The binder covers a patch of a bacterial BFN domain-containing protein where largely nonpolar helical faces meet the exposed edge of a strand, with charged side chains at one end. It is a 73-residue minibinder that lies against this surface with its second and third helices.

The target sequence is MVDRSNDRISLRVAYLITGIHAVPGSNLLLLESSDEPDSVIPVVIGHREAEAIREGLTQNYKERPSPYDLFVNMVEIADQEVVEVLIDKVKKGAYHAKITIVVNDKKIQLDSRTSDAISIALRTHSPFFTTREVFELSRRDKSQYAALIQKQPKITNDEKDGSEFKDFLDEANLEELQEE

The binder starts as MVTLKDAIKELKEKYKNNPKGTAEEYVDFINEKQSEADPSEDIGFLFLAAMVAYLIANNIDAMEEFLDFLLSQ

This is the structural model for those sequences.
């Protein structure tokens, strides 16, 4: 039988682009694969989704927990574990994801929109993937976003640099992001 | 369009008619209702599915009480 693990593509958040005038109230999440660094998957997300992802990336949580923080806390208290997130299809321009949890040694798959699943994966430090099929359907050349990327603070490709990103936001244009 | 409250009511009826269902069976039902709902309710459906999975997978006899609590909110 063909090993389905060969069809999975590991993803990470490369950029979170806000303040896009052509699409007011919308933000652009760029996901990249380490294996194909010149390609990204662009995901259009709303303001709340972008804020939740930014909090997960920077680990700069507000005093009042978000719904994503409460979900993660509940999973941990209940001895469940988030094992992975898989972006498994795109339909009518929307990306769908599955969140795999382990509950009493059983794997259960929860359906989710991709922005929520990524917010959860960032908070649980869980790997997230897509399929080869979704990647080939959705990938774009990163160069198409070069101008937008140049205007953004650099987001490191892991959580170790979250404090540096936070410091940059505090000094640069954090006020501009909040006006949106 | 299905609301989260509609889905909880339907889940309660499904549970009453078949209280020995598996966690996967109830979560599959919840996932189906989620596909018919407004995406803004996605996190609520995730919470519902994870808690139902917890209760059923651990044989905790609190399903109706949990669902009634949610409906009272």
């Amino acid at each position: 039988m063909v090993d389905r693990s060969n069809d999975r593509i590991s993803l990470r958040v490369a950029y979170l682009i806000t303040g896009i005038h052509a699409v007011p109230g919308s933000n652009l999440l760029l996901l990249e694969s380490s294996d194909e660094p010149d390609s990204v998957i662009p995901v259009v997300i709303g303001h709340r989704e972008a804020e939740a992802i930014r909090e997960g990336l920077t680990q700069n949580y507000k005093e009042r927990p978000s719904p994503y923080d409460l979900f993660v806390n509940m999973v941990e208290i209940a001895d469940q574990e988030v094992v992975e997130v898989l972006i498994d299809k795109v339909k009518k321009g929307a990306y769908h994801a599955k969140i795999t949890i382990v509950v009493n040694d059983k794997k259960i798959q929860l359906d989710s929109r991709t922005s929520d699943a990524i917010s959860i994966a960032l908070r649980t430090h869980s790997p997230f993937f897509t399929t080869r099929e979704v990647f080939e359907l959705s990938r774009r050349d990163k160069s198409q976003y070069a101008a937008l990327i140049q205007k953004q603070p650099k987001i490191t490709n892991d959580e170790k640099d979250g404090s540096e990103f936070k410091d940059f936001l505090d000094e640069a244009n954090l006020e501009e992001l909040q006006e949106e | 369009m299905v609301t989260l409250k509609d889905a909880i009511k339907e889940l309660k009826e499904k549970y009453k008619n078949n209280p020995k269902g598996t966690a996967e069976e109830y979560v599959d039902f919840i996932n189906e209702k989620q596909s018919e709902a407004d995406p803004s309710e996605d996190i609520g459906f995730l919470f519902l599915a994870a808690m139902v999975a917890y209760l059923i997978a651990n044989n905790i006899d609190a399903m109706e009480e949990f669902l009634d609590f949610l409906l009272s909110q």

All structures and outcomes are computed rather than measured, so a change in binding means a change in how a structure prediction model rates the interface. Each design adds one mutation to the parent sequence, the best found up to that point, and is ranked against it.

The first design, A53E in helix 3, ranks far worse. The alanine only grazes target residues V103 and I108, and with glutamate the binder can no longer be placed reliably. A plausible reading is that a long, charged side chain is poorly accommodated beside these nonpolar residues.

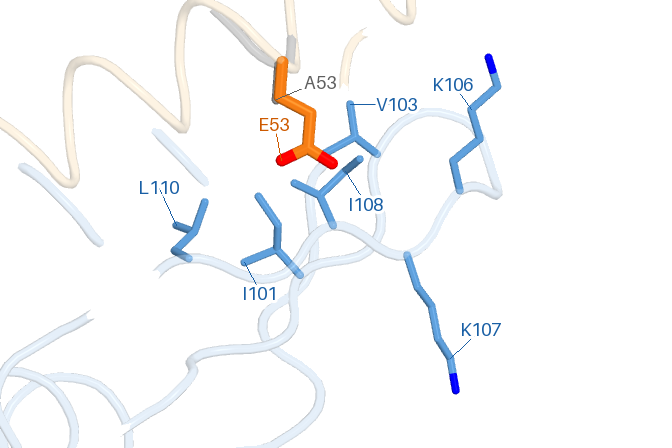
A53E, laid onto the parent's pose near target V103, I108 and L110, with the old side chain in gray, the new one in orange and target residues in blue. The close-ups each come from a single predicted structure, whose polar contacts are dashed; some don't hold up in repeat predictions, and the text doesn't count them.

S40K, in a binder loop, leaves the ranking about where it was. Serine and lysine alike merely brush target R113, so the added length and charge find no new partner. The serine stays.

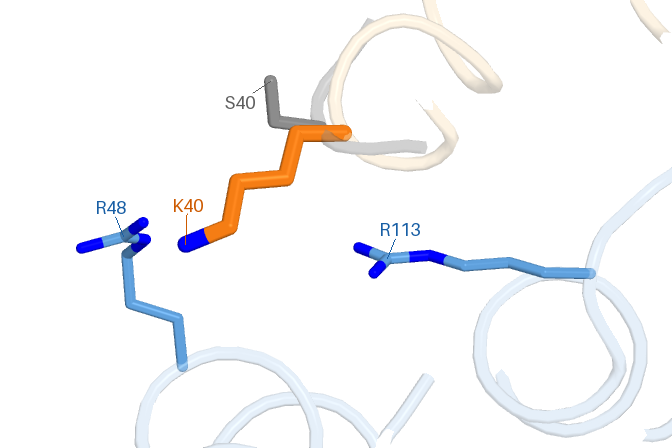
S40K with target R48 and R113.

With I43V in helix 3, the design ranks worse. Isoleucine rests against target Y68, whereas the valine design has no dependable docked position. Valine is shorter by one carbon, which suggests that this site needs nonpolar reach.

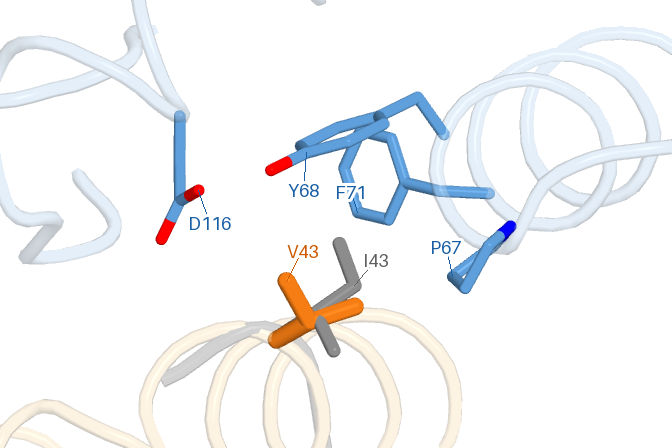
I43V with target P67, Y68, F71 and D116.

The neighboring mutation D42S ranks far better and gives the new parent sequence. Aspartate hydrogen bonds to target S112 and the backbone of R113, but holds its negative charge close to that of target D116. Serine keeps the backbone bond and hydrogen bonds to D116 itself. Trading repulsion for a hydrogen bond probably explains the predicted gain in binding, even though the bond to S112 is lost.

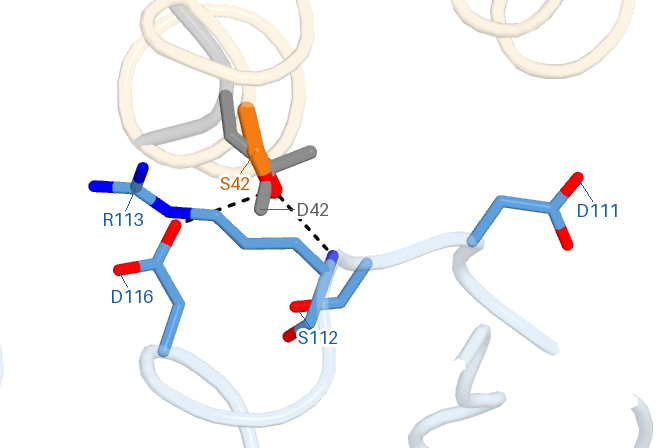
D42S with target D111, S112, R113 and D116.

In helix 2, N31Y ranks far worse. The asparagine hydrogen bonds to the backbone of target Q109 and D111, as a small amide readily does along a strand edge. With tyrosine, the binder's placement becomes uncertain, presumably because the bulky ring cannot reproduce that pairing.

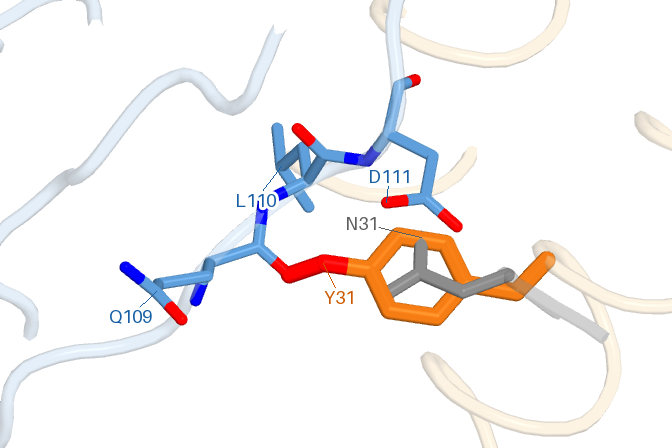
N31Y with target Q109, L110 and D111.

I43N also produces a far worse design. In the parent sequence, isoleucine lies against target Y68 and has a backbone hydrogen bond with target D116; the asparagine design yields no trustworthy arrangement. The two side chains are similar in size, so the loss of nonpolar character is the likelier cause.

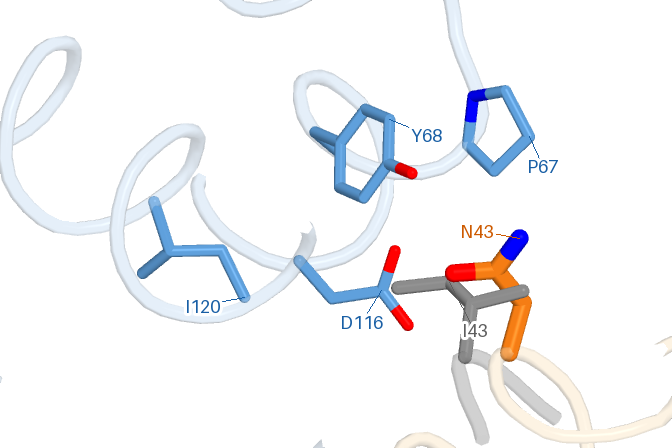
I43N with target P67, Y68, D116 and I120.

A49P, within helix 3, ranks far worse. Proline actually sits more closely against target L110 than alanine does, while binder S42 shifts its hydrogen bond from the backbone of target R113 to the side chain. These contacts hardly account for the drop. Proline lacks the amide hydrogen that a helix needs and may strain this one.

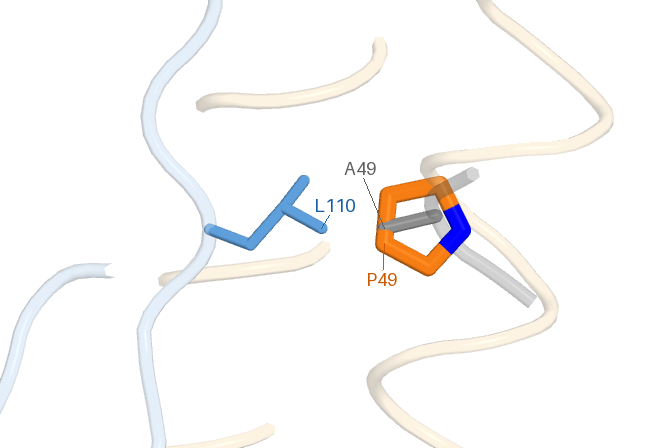
A49P with target L110.

The I43M design ranks better and becomes the parent sequence. Where isoleucine packs only against target Y68, methionine also reaches P67, F71, D116 and I120, although binder S42 loses its bond to the target R113 backbone. A long, flexible, nonpolar chain appears to fill this recess between target helices, consistent with the poorer showing of short valine and polar asparagine.

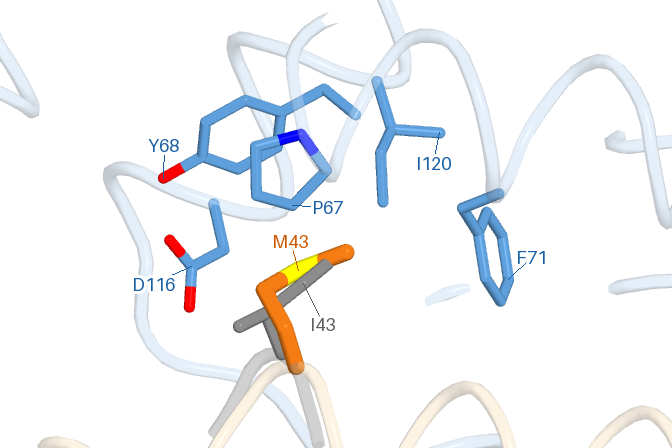
I43M with target P67, Y68, F71, D116 and I120.

One helical turn along, L46F ranks far worse. Leucine nestles among target F71, I99, L110 and S112, and phenylalanine extends these contacts to D116 and I120. However, binder S42 loses its hydrogen bond to target D116 and its packing against R113, and binder Q34 eases away from target D111. The ring seems too large for the site, gaining contacts at its neighbors' expense.

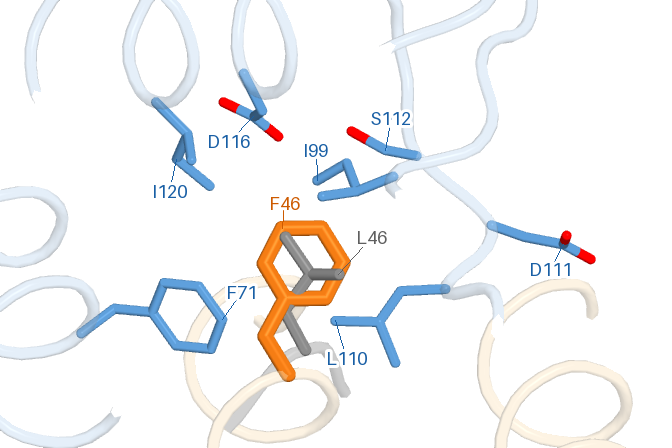
L46F with target F71, I99, L110, S112, D116 and I120.

Q34Y in helix 2 ranks better and is carried forward. Glutamine leans on target D111 and hydrogen bonds to its backbone, whereas tyrosine lies across D111 and S112 and bonds to the backbone of R113. Binder S42 also picks up hydrogen bonds to target S112 and the R113 backbone. This fuller polar network probably outweighs the loss of packing between binder M43 and target P67, and between binder A57 and target V103.

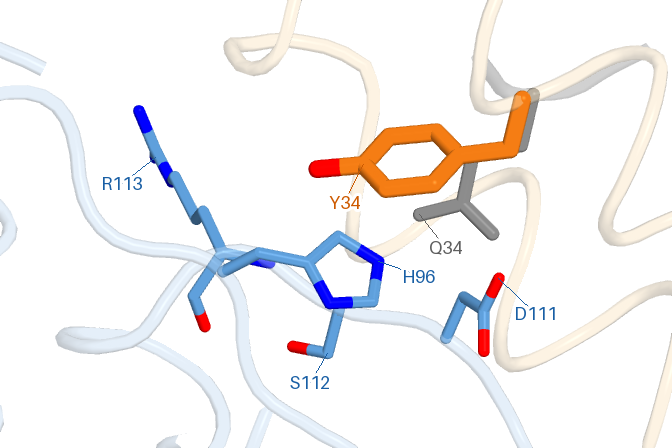
Q34Y with target H96, D111, S112 and R113.

A53V makes no appreciable difference to the ranking and is not kept. Valine turns alanine's glancing contacts with target V103 and I108 into real packing, but binder A57 loses its backbone hydrogen bond with target N104. Set beside A53E, this suggests that the position tolerates modest nonpolar bulk far more readily than a longer, charged chain.

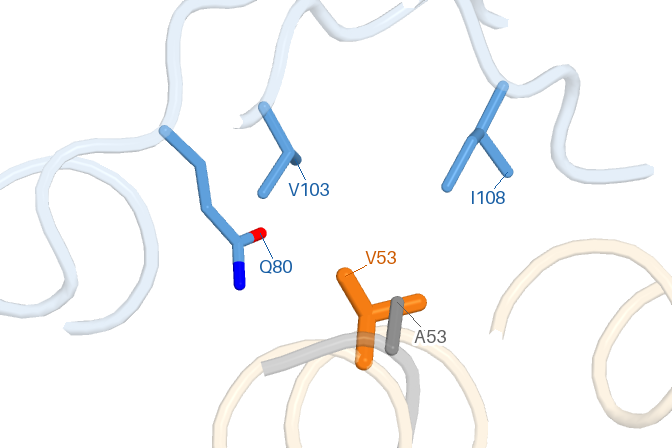
A53V with target Q80, V103 and I108.

The A50I design, also in helix 3, ranks about level with the parent sequence. Isoleucine retains alanine's contact with target F71 and the backbone hydrogen bond with Q80, and adds packing against M74 and V75. There is evidently room here, but filling it brings no predicted benefit, and alanine remains.

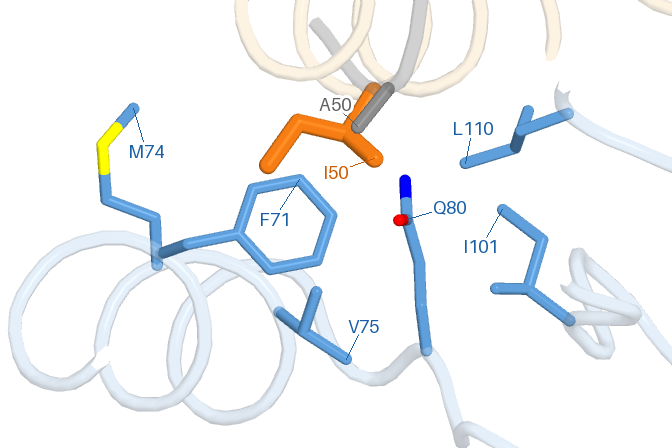
A50I with target F71, M74, V75 and Q80.

With Y54F, further along the same helix, the ranking is essentially unchanged. Either ring rests on target A78, implying that the hydroxyl contributes little. The parent sequence keeps its tyrosine.

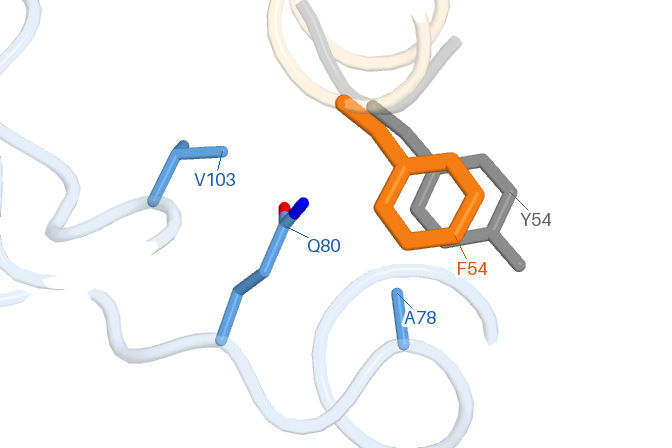
Y54F with target A78, Q80 and V103.

Y34D ranks far worse. Aspartate scarcely reaches target D111 and gives up tyrosine's packing against S112 and its bond to the R113 backbone. Binder S42 loses its hydrogen bonds to those last two residues as well. Shorter than both glutamine and tyrosine, aspartate probably cannot span the gap, and its charge may be unwelcome near D111.

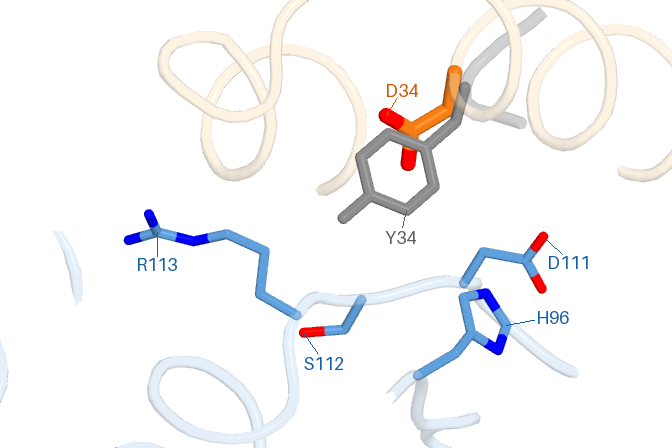
Y34D with target H96, D111, S112 and R113.

A57L, in helix 3, ranks about the same and is left behind. Leucine preserves alanine's backbone hydrogen bond with target N104 and adds contacts with V103, K106 and I108. As at binder positions 50 and 53, extra packing does not translate into a better rank.

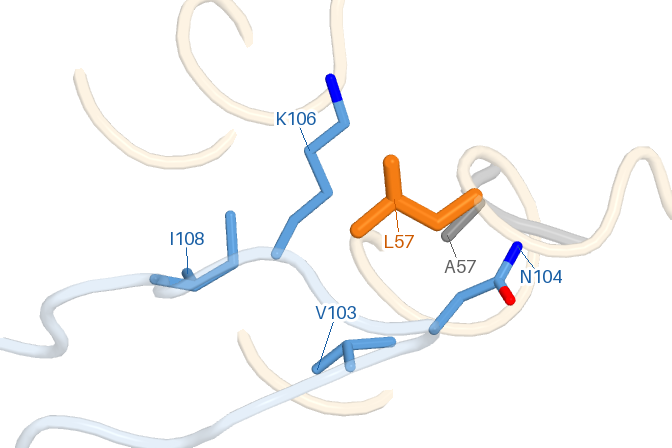
A57L with target V103, N104, K106 and I108.

The loop mutation A37G has little effect on the ranking and is not adopted. Neither alanine nor glycine makes a lasting contact with the target, which fits the neutral result.

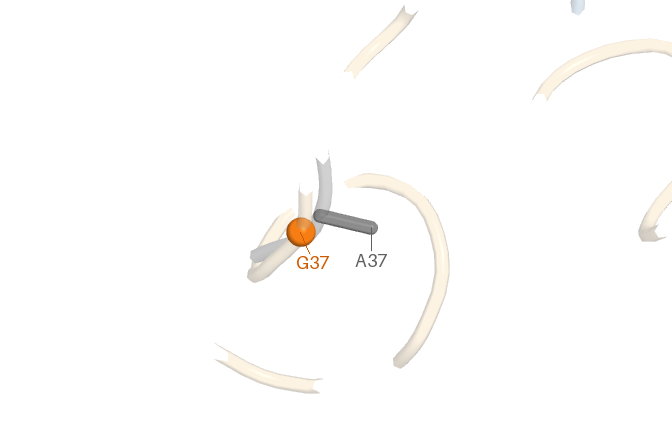
A37G, with no target residue close enough to be drawn.

The best design overall combines D42S, I43M and Q34Y. It ranks far better than the starting binder, and its interface is predicted with confidence.

Its sequence is MVTLKDAIKELKEKYKNNPKGTAEEYVDFINEKYSEADPSESMGFLFLAAMVAYLIANNIDAMEEFLDFLLSQ

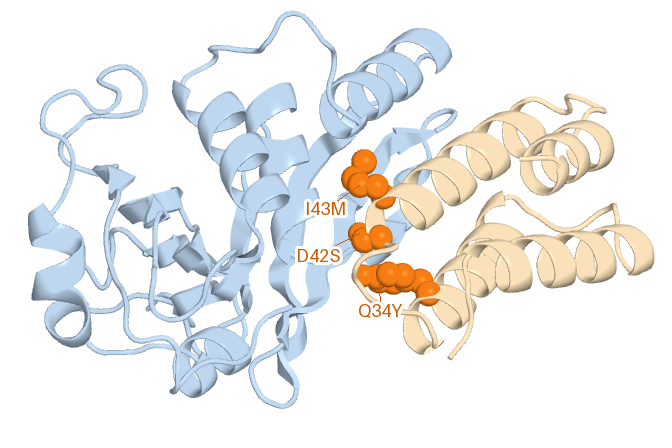
The whole final complex, with the target in pale blue, the binder in pale orange and the side chains changed by Q34Y, D42S and I43M as orange spheres.

The predictions favor a binder that pairs a well-fitted nonpolar core with neutral hydrogen-bonding side chains. In the core, binder position 43 does best with a long, flexible methionine reaching target Y68, F71 and I120, and position 46 with leucine rather than phenylalanine among target F71, I99 and L110. Binder F47, A50, M51 and Y54 continue this face along the target helix from L70 to A78, while binder V27 covers target I108, although positions 27, 47 and 51 are untested. Along the target's Q109 to R113 stretch and at D116, the favored binder residues are a small amide at 31, a far-reaching tyrosine at 34 and a small, uncharged serine at 42.

The same predictions argue against acidic side chains at binder positions 34, 42 and 53, shorter or polar ones at 43, the aromatic rings tried at 31 and 46, and proline within helix 3. The loop changes at 37 and 40, removal of the hydroxyl at 54 and added nonpolar bulk at 50, 53 and 57 are tolerated without reward. The gains in modelled binding all cluster where the binder meets target S112, R113 and D116 and the nonpolar recess beside them.